Scientist: The surface this antibody covers on its target, a MoaD family protein from Halobacteria, combines a few neighbouring strands with the loops beside them, and it mixes greasy, polar and positively charged residues. I have the sequences here.
Target: MEIECVFFGPIQEATGTKATALTIEPGTTVAELITDLTAEYEGLEERLLTDSGEIRDSLVFTVNKRHIRHLEGEATELSDGDTVRITTSIQGG
Starting heavy and light chains: VH: QVQLKESGPGLVAPSQSLSITCTVSGFSITSYNGNWVRQPPEKGLEWLGMISRGGTTSYNSALKSRLSITKDNSKSQVFLKMNSLQTDDTARYYCAMSTPFGVDYYWGQGTLVTVSA VL: NIMMTQSPSSLAVSAGEKVTMSCKSSQSLFYEGIESDLLAWYQQKPGQSPKLLIYWAENRISGVPDRFTGSGSGTDFTLTINSVQTEDLAVYYCHQTYIGQTFGGGTKLEIK

Folding the sequences together gives this model.
């Protein structure tokens, strides 16, 4: 199945691109997507994950404009045609 | 369990200063913005200001000259100081911890502050 | 500062009725960095702290009933309750976080 990842701010700087399309297995989770993205883009891991391998609390990670904290978090399953948007807060609000 | 607890003086004389402490448990305050919001009896909510996760402050422009917000990450505490109180500053004062871009908010129960001569 | 104007200031309806309430901002709340409007809706029941219902104009917080719908963009926003329940008695506030933060004046919902 195919999804699109869109990157903003410091995340876009780390990937060097605004967006990329990915082919993923049915049932792929956000956690597995992060593994794929950090393998593809050097320097991205430290922007997305803590030293213990957890998603940073300041990260804004959405599936179809819904923040994963209000879905299943890292366990959120992706579907064909999903748009994933990733940024981190650079403003105080 | 995320919990926020405001602790303040209850009663303040006019022209004096208010200090309120918000103690946070259940998550690290270094990842969230600390907000102060007040509500006068039978009236609406008024945002006072915030301290960002990185320590930058922002204040309600109408009140900015009287406000100071600080925090102590090691104690998991956020502080509000407000100067020159008058009777119309009587309100319930809430702390609230917010995520980046306002995706979620965690509220305390608020503490009542009465300004009375 | 961004001004937030809510209307009506109060209304009373019977359980099961549909209600809408309006929130208008003095400038656009759309933030291109997340491609969303930085507008939230809160519910405050009597004697309780505010509770976030809707973030980014239209997204329900986990556990919020689907009878609550946020809509609108730019400067004009609406909260709709499709079939009001007795437990929905509250004051509803809109809240912008685009520049500083501003709450609207509130809409008080009463159930008859």
């Amino acid at each position: 199945m195919e999804i699109e990842c869109v990157f903003f701010g410091p995340i876009q700087e780390a990937t060097g691109t605004k967006a990329t399309a990915l082919t993923i297995e049915p049932g792929t989770t956000v956690a597995e997507l992060i593994t794929d993205l950090t393998a593809e883009y050097e320097g991205l891991e430290e922007r997305l994950l803590t030293d213990s391998g957890e998603i940073r609390d300041s990260l804004v990670f959405t599936v179809n404009k819904r923040h994963i904290r209000h879905l299943e978090g890292e366990a959120t399953e992706l579907s064909d045609g999903d748009t994933v948007r990733i940024t981190t807060s650079i403003q105080g609000g | 369990q995320v919990q926020l607890k405001e602790s303040g003086p209850g009663l303040v004389a006019p022209s004096q200063s208010l200090s309120i402490t918000c103690t946070v448990s259940g998550f690290s305050i270094t990842s969230y913005n600390g907000n102060w919001v007040r509500q006068p009896p039978e009236k609406g909510l008024e945002w006072l200001g915030m301290i960002s996760r990185g320590g930058t402050t922002s204040y309600n422009s109408a009140l900015k000259s009287r406000l100071s917000i600080t925090k102590d990450n090691s104690k998991s505490q956020v502080f509000l100081k407000m100067n020159s109180l008058q009777t119309d500053d009587t309100a319930r004062y809430y702390c609230a911890m917010s995520t980046p871009f306002g995706v979620d908010y965690y509220w305390g129960q608020g503490t009542l502050v009465t300004v009375s001569a | 500062n961004i001004m937030m104007t809510q209307s009506p200031s109060s209304l009373a309806v019977s359980a099961g009725e549909k209600v809408t309430m309006s929130c208008k901002s003095s400038q656009s709340l759309f933030y291109e960095g997340i491609e969303s409007d930085l507008l939230a809706w809160y519910q405050q029941k009597p004697g309780q702290s505010p509770k976030l219902l809707i973030y980014w104009a239209e997204n329900r917080i986990s556990g919020v009933p689907d009878r609550f719908t946020g809509s609108g963009s730019g400067t004009d926003f609406t909260l709709t309750i499709n079939s009001v329940q007795t437990e929905d008695l509250a004051v509803y506030y809109c809240h912008q976080t685009y520049i500083g933060q501003t709450f609207g004046g509130g809409t008080k919902l009463e159930i008859k």
What holds the two together at the start?

Colleague: Two salt bridges stand out: heavy-chain Asp104 with the target's Arg69, and light-chain Glu35 with the target's Arg85. Between them, heavy-chain Phe101 lies against target Val60 and Ser89, light-chain Trp56 covers target Val60 and Thr62, and light-chain Tyr55 sits on target His67 and His70. Numbering simply runs along each chain. Everything here is computed, not measured: a model predicts the structures, and "better" or "worse" reflects how favourably it rates each variant's interface.

Scientist: In the first round, tyrosine in place of heavy-chain Val103 comes with threonine in place of light-chain Ile34. Does the variant gain or lose affinity?

Colleague: It is predicted to lose affinity. Val103 touches target His67 and Arg69, while its backbone hydrogen-bonds to target His70; Ile34 only grazes target Thr87. Neither new side chain is placed reliably, so the contacts don't show which substitution does the harm. The starting design remains the parent.

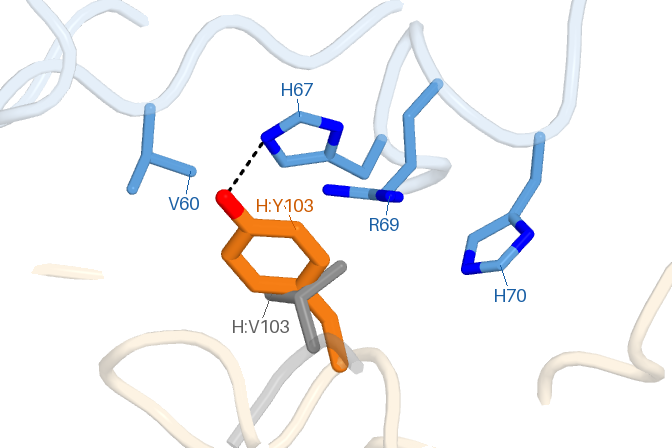
Close-up of tyrosine in place of heavy-chain Val103, with target Val60, His67, Arg69 and His70; the old side chain is gray, the new one orange and the target residues blue. Throughout, dashed lines are the polar contacts of just the one model drawn; a bond that most other predictions lack is treated as absent in the text.

Scientist: How does isoleucine in place of heavy-chain Arg53 change engagement with the target?

Colleague: The model expects it to strengthen engagement, so Ile53 is carried forward in a new parent. That is surprising, because Arg53 rests on target Ser58 and its side chain hydrogen-bonds to the backbone of target Ser89, whereas Ile53 makes no lasting contact. Light-chain Glu35 now also packs against target Arg85, but light-chain Ser62 loses a hydrogen bond to the backbone of target His70. Perhaps shedding a positive charge helps against a surface already rich in them, though the contacts alone don't settle it.

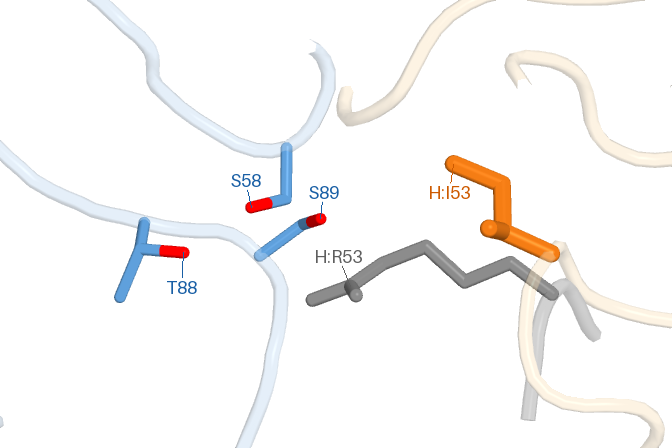
Close-up of isoleucine in place of heavy-chain Arg53, with target Ser58, Thr88 and Ser89.

Scientist: Is leucine in place of heavy-chain Thr99 an improvement over the parent?

Colleague: No, it is predicted to be on par, and the parent keeps Thr99. Both side chains lie against target Arg69, which probably explains why so little changes. Elsewhere, light-chain Trp56 gains contact with target His67, while the backbone of light-chain Glu35 gives up a hydrogen bond to target Lys65.

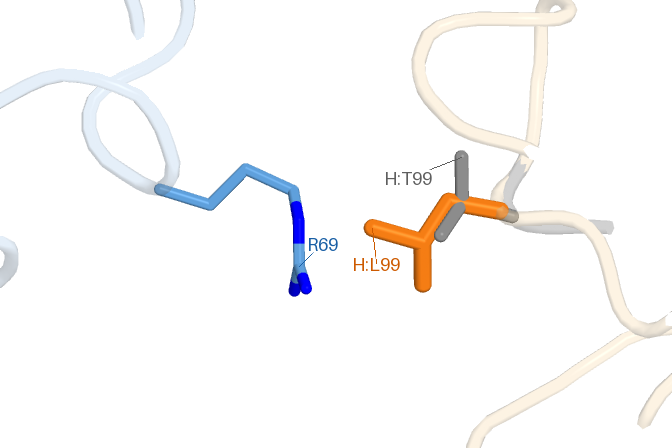
Close-up of leucine in place of heavy-chain Thr99, with target Arg69.

Scientist: Next, serine replaces heavy-chain Phe101 and glutamine replaces light-chain Tyr55. What is the consequence for binding?

Colleague: Decline, and a large one by prediction; the parent stands. Phe101 covers target Val60 and Ser89. Tyr55 lies on target His67 and His70, and its side chain hydrogen-bonds to the backbone of His67. The model cannot place either replacement with confidence. Exchanging two big aromatic side chains for smaller, polar ones likely costs greasy contact, but the pair can't be split.

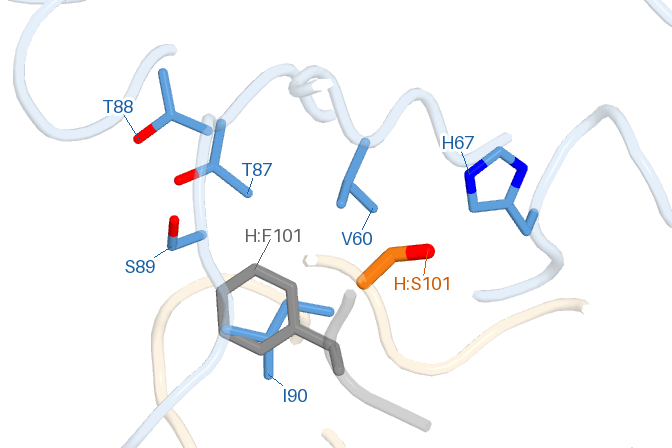
Close-up of serine in place of heavy-chain Phe101, with target Val60, His67, Thr87, Thr88, Ser89 and Ile90.

Scientist: What if Tyr55 keeps its ring? This round puts phenylalanine in place of light-chain Tyr55 and leucine in place of light-chain Glu32. Is affinity gained or lost?

Colleague: Much affinity is lost, according to the prediction, so the parent is unchanged. Phenylalanine has no hydroxyl, so its side chain can't make tyrosine's hydrogen bond to the backbone of target His67, and that may be part of the cost. Glu32 sits only at the edge of target Phe8, yet its substitution could contribute too. Both new side chains are poorly defined in the model.

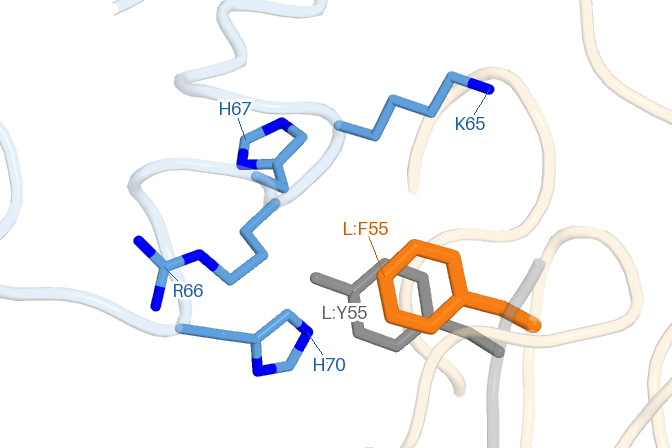
Close-up of phenylalanine in place of light-chain Tyr55, with target Lys65, Arg66, His67 and His70.

Scientist: How does tyrosine in place of light-chain Asn59, on its own, alter engagement?

Colleague: It is expected to weaken engagement, and the parent keeps Asn59. The asparagine side chain hydrogen-bonds to the backbone of target Lys65. Tyr59 instead spreads over target Lys65 and Arg66. Heavy-chain Pro100 picks up contact with target Ser58, but light-chain Glu35 no longer packs against target Arg85. My inference is that the added bulk doesn't make up for the lost hydrogen bond.

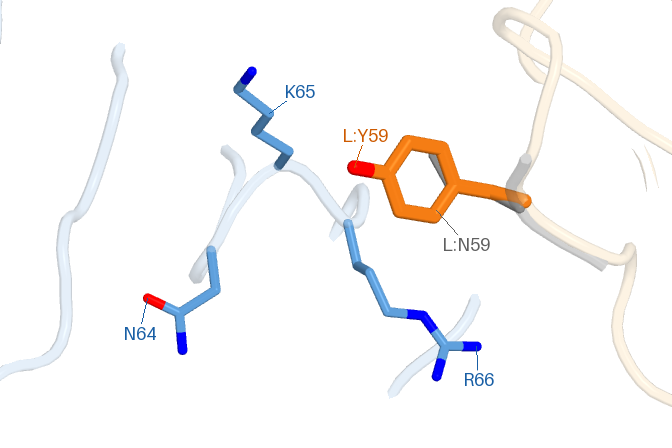
Close-up of tyrosine in place of light-chain Asn59, with target Asn64, Lys65 and Arg66.

Scientist: Then serine, a smaller polar residue, in place of light-chain Asn59, together with isoleucine in place of light-chain Gly33. Is that an improvement?

Colleague: No, it is a predicted step backward, and the parent holds. Ser59 still hydrogen-bonds to the backbone of target Lys65, so losing that bond can't be the reason. Ile33 skirts target Phe8 and Thr87 much as glycine does. Light-chain Ser62 gains contact with target His70, including a backbone hydrogen bond. Against that, heavy-chain Thr99 leaves target Arg69, and light-chain Glu35 loses both its packing on target Arg85 and its backbone hydrogen bond to target Lys65. Glu35's weaker hold on those positive residues may matter, but the two substitutions aren't separated.

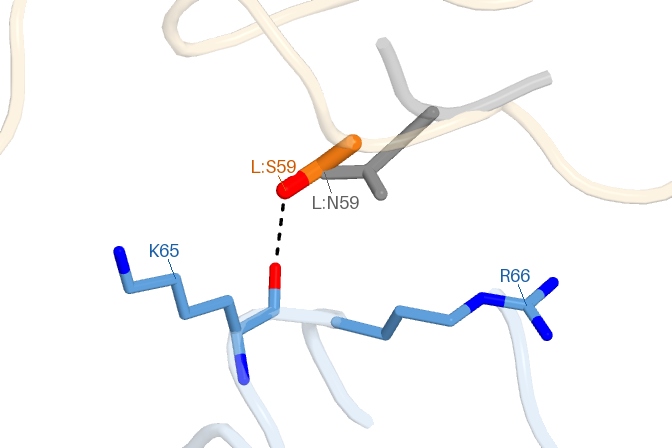
Close-up of serine in place of light-chain Asn59, with target Lys65 and Arg66.

Scientist: This round places aspartate at two light-chain positions, in place of Glu32 and in place of Asn59. A verdict on the effect?

Colleague: Decline, predicted to be large, so neither substitution is kept. Glu32 barely reaches target Phe8, and Asn59 holds the backbone of target Lys65. Neither aspartate is confidently placed. A negative charge near a lysine might be expected to help, so simple charge matching doesn't account for this, and nor do the contacts.

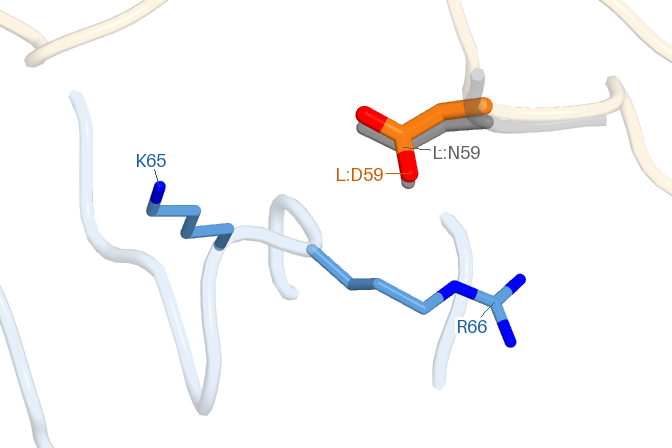
Close-up of aspartate in place of light-chain Asn59, with target Lys65 and Arg66.

Scientist: Glutamine in place of light-chain Tyr31 and serine in place of light-chain Gly33 come together here. Does the variant gain or lose affinity?

Colleague: It gains affinity by prediction, and Gln31 and Ser33 both enter the new parent. The contacts offer no explanation: residue 31 has no steady partner on the target before or after, and residue 33 stays at the margin of target Phe8 and Thr87. Nor can the gain be assigned to one of the two.

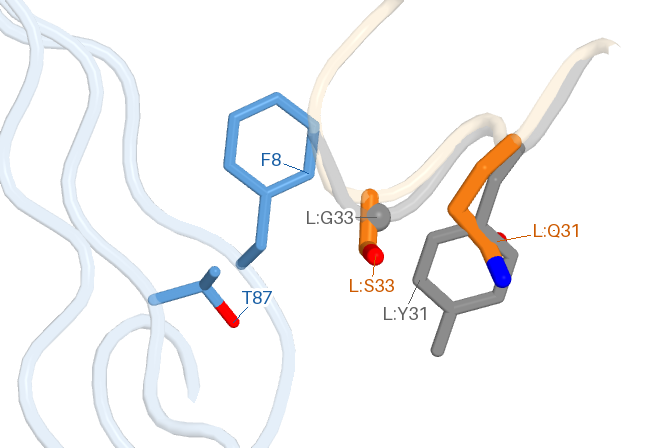
Close-up of glutamine in place of light-chain Tyr31 and serine in place of light-chain Gly33, with target Phe8 and Thr87.

Scientist: Now serine replaces heavy-chain Asp104 while aspartate replaces light-chain Ser33. How does engagement change?

Colleague: It is predicted to weaken greatly, and the parent stays put. Asp33 does well locally: it packs on target Phe8 and Thr87, hydrogen-bonds to Thr87, and makes a backbone hydrogen bond to target Arg85. But Ser104 has no charge with which to keep the salt bridge to target Arg69, a likely part of the loss. The whole pose also shifts. Heavy-chain Val103 loses target His67 and its backbone bond to target His70, and heavy-chain Tyr106 loses its hydrogen bond to target Arg69. New touches by heavy-chain Pro100, Phe101 and Tyr105 don't compensate.

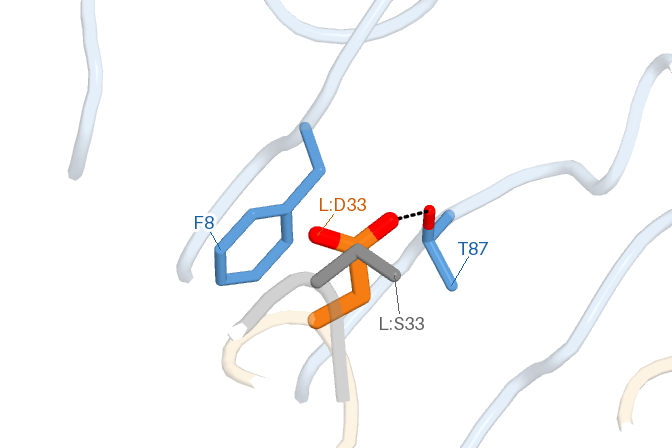
Close-up of aspartate in place of light-chain Ser33, with target Phe8 and Thr87.

Scientist: Is leucine in place of light-chain Gly100 better than the parent?

Colleague: No, the prediction puts it on par, so Gly100 remains. Neither residue makes steady contact with the target, which fits the lack of effect.

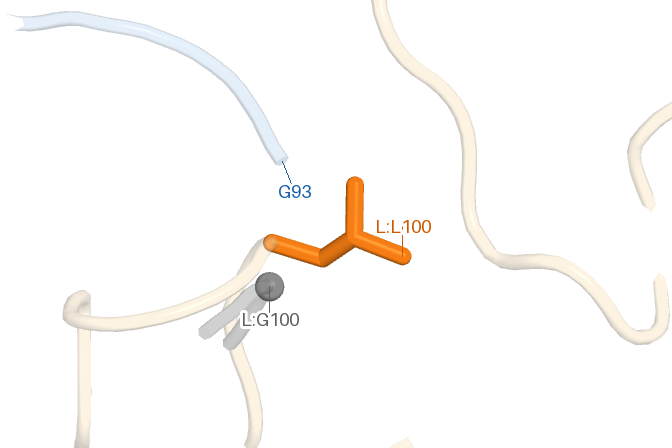
Close-up of leucine in place of light-chain Gly100, with target Gly93.

Scientist: Keep that leucine in place of light-chain Gly100 and add asparagine in place of light-chain Ile99. In one word?

Colleague: None, as far as the model can tell, and the parent is untouched. Position 99 has no steady target contact here either, so exchanging a greasy side chain for a polar one probably has little to disturb.

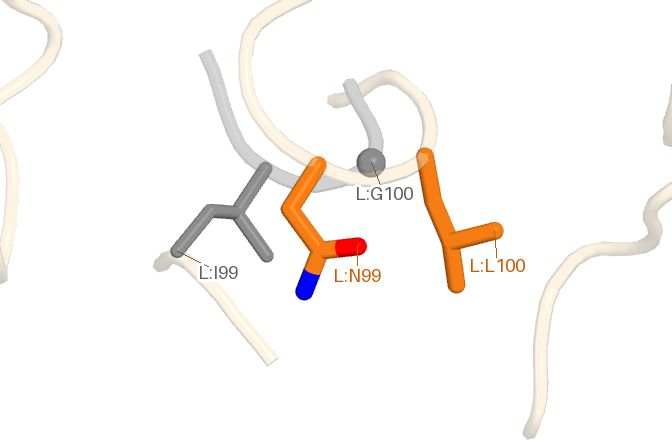
Close-up of asparagine in place of light-chain Ile99 and leucine in place of light-chain Gly100, with no target residue near enough to draw.

Scientist: Back to the heavy chain: phenylalanine in place of Val103, with arginine in place of Tyr106. Is affinity gained or lost?

Colleague: Neither, by prediction, and the parent goes on unchanged. Phe103 keeps valine's contacts with target His67 and Arg69 and the backbone hydrogen bond to target His70. So a large ring can be accommodated at 103, and size alone is a poor explanation for the earlier tyrosine result. Arg106 replaces a hydrogen bond to target Arg69 with a like charge nearby, which looks unfavourable, yet the overall rating hardly moves.

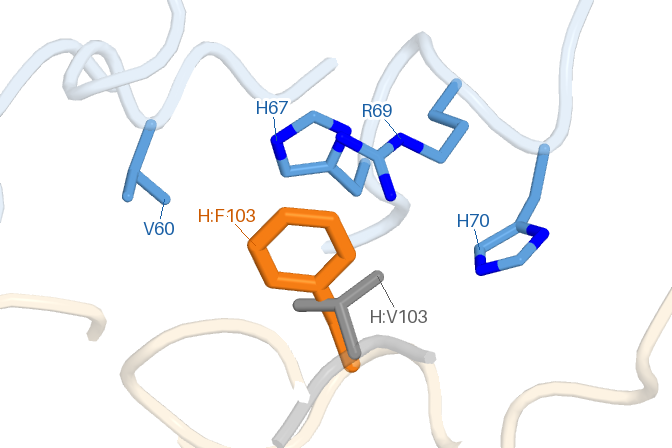
Close-up of phenylalanine in place of heavy-chain Val103, with target Val60, His67, Arg69 and His70.

Scientist: Leucine in place of heavy-chain Thr99 returns, now with histidine in place of light-chain Ser36. What happens to engagement?

Colleague: It is predicted to weaken severely, so the parent retains Thr99 and Ser36. Leu99 still lies on target Arg69, and light-chain Trp56 again gains target His67. Ser36 merely grazes target Lys65, whereas His36 packs against it. Since Leu99 alone is neutral in an earlier parent, suspicion falls on His36, perhaps because a bulky, sometimes positively charged ring suits a lysine poorly.

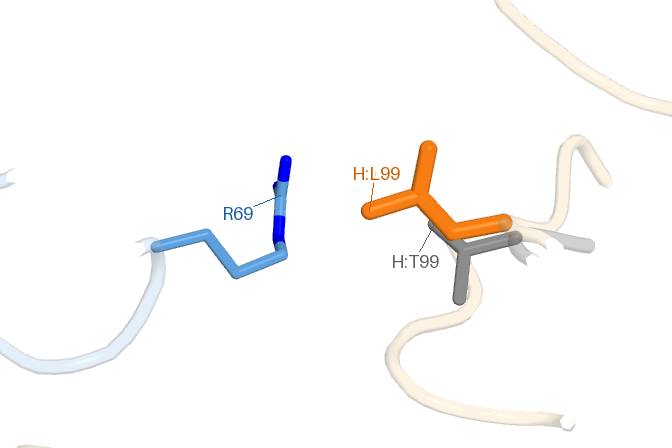
Close-up of leucine in place of heavy-chain Thr99, with target Arg69.

Scientist: The same leucine in place of heavy-chain Thr99 now joins methionine in place of heavy-chain Phe101. An improvement?

Colleague: Yes, a predicted improvement, and Leu99 and Met101 both go into the new parent. Leu99 keeps to target Arg69. Met101 gives up target Val60 but stays on Ser89 and adds Ile90, a greasy partner that suits its own greasy side chain. Light-chain Gln31 also reaches target Ile90, Ser33 packs on target Thr87, and Trp56 gains target His67, while Glu35 leaves target Phe8. Leu99's earlier neutrality hints that Met101 matters, without proving it.

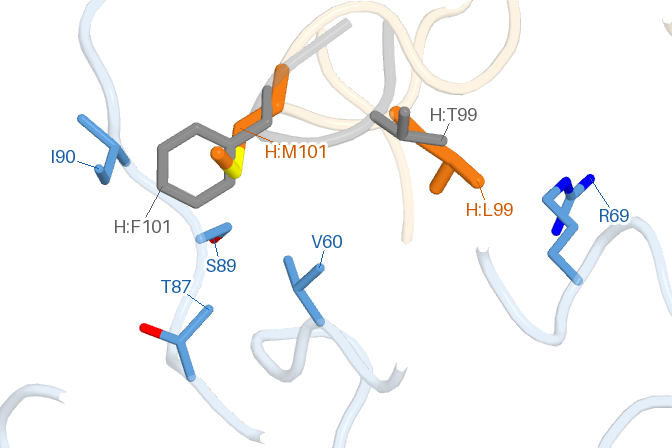
Close-up of leucine in place of heavy-chain Thr99 and methionine in place of heavy-chain Phe101, with target Val60, Arg69, Thr87, Ser89 and Ile90.

Scientist: A verdict on threonine in place of light-chain Ile99?

Colleague: None, on the model's reading, and Ile99 stays in the parent. Both side chains only skim target Gly92, so there is little contact to win or lose.

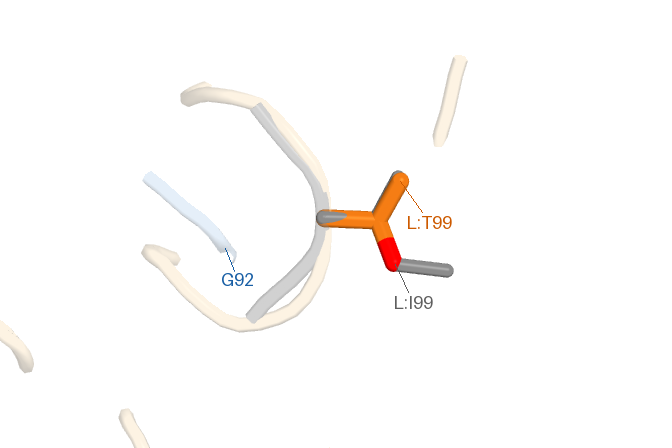
Close-up of threonine in place of light-chain Ile99, with target Gly92.

Scientist: And threonine in place of heavy-chain Met50 with asparagine in place of heavy-chain Ser52: affinity gained or lost?

Colleague: Lost, the model predicts, so the parent keeps Met50 and Ser52. Both original residues lightly touch target Gln91, and neither replacement holds on to it. That may contribute, although such slight contacts make it a tentative reason, and the pair can't be divided.

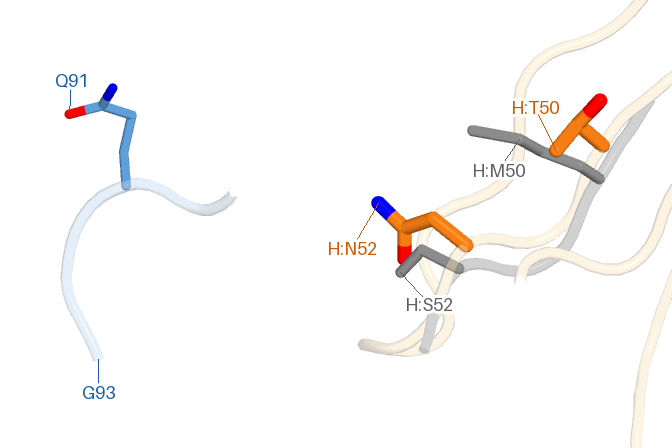
Close-up of threonine in place of heavy-chain Met50 and asparagine in place of heavy-chain Ser52, with target Gln91 and Gly93.

Scientist: Which design is the overall best?

Colleague: The parent that gained Leu99 and Met101. It also carries heavy-chain Ile53 and light-chain Gln31 and Ser33, and it is predicted to bind far better than the starting design, through a confidently modelled interface.
Final heavy and light chains: VH: QVQLKESGPGLVAPSQSLSITCTVSGFSITSYNGNWVRQPPEKGLEWLGMISIGGTTSYNSALKSRLSITKDNSKSQVFLKMNSLQTDDTARYYCAMSLPMGVDYYWGQGTLVTVSA VL: NIMMTQSPSSLAVSAGEKVTMSCKSSQSLFQESIESDLLAWYQQKPGQSPKLLIYWAENRISGVPDRFTGSGSGTDFTLTINSVQTEDLAVYYCHQTYIGQTFGGGTKLEIK

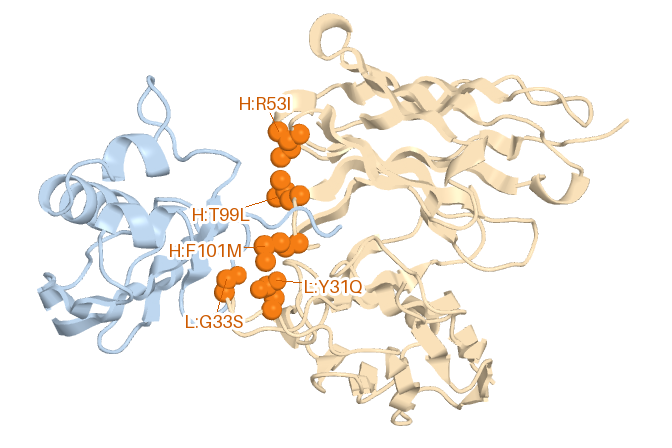
The whole final complex, with the target pale blue, the binder pale orange and the side chains that differ from the start as orange spheres.

Scientist: So what does this target want from a binder?

Colleague: The predictions favor negative charge facing its arginines: heavy-chain Asp104 for target Arg69 and light-chain Glu35 for target Arg85. Asp104 was only replaced alongside another residue, and Glu35 never was, so their individual worth is inferred.

Light-chain 55 seems to need tyrosine's ring and hydroxyl together, since phenylalanine and glutamine both sit in badly losing pairs. Light-chain 59 favors asparagine: tyrosine loses by itself, and serine and aspartate lose in company. Heavy-chain 101 wants a greasy side chain, with methionine favored beside Leu99 and serine part of a large loss. Heavy-chain 103 suits valine and apparently tolerates phenylalanine.

Arginine at heavy-chain 53 is dispensable, and isoleucine is preferred. Light-chain 99 and 100 are forgiving, so they offer little leverage. I would avoid histidine at light-chain 36, and be wary of altering light-chain Glu32 or heavy-chain Met50 and Ser52, though all of those warnings come from paired substitutions.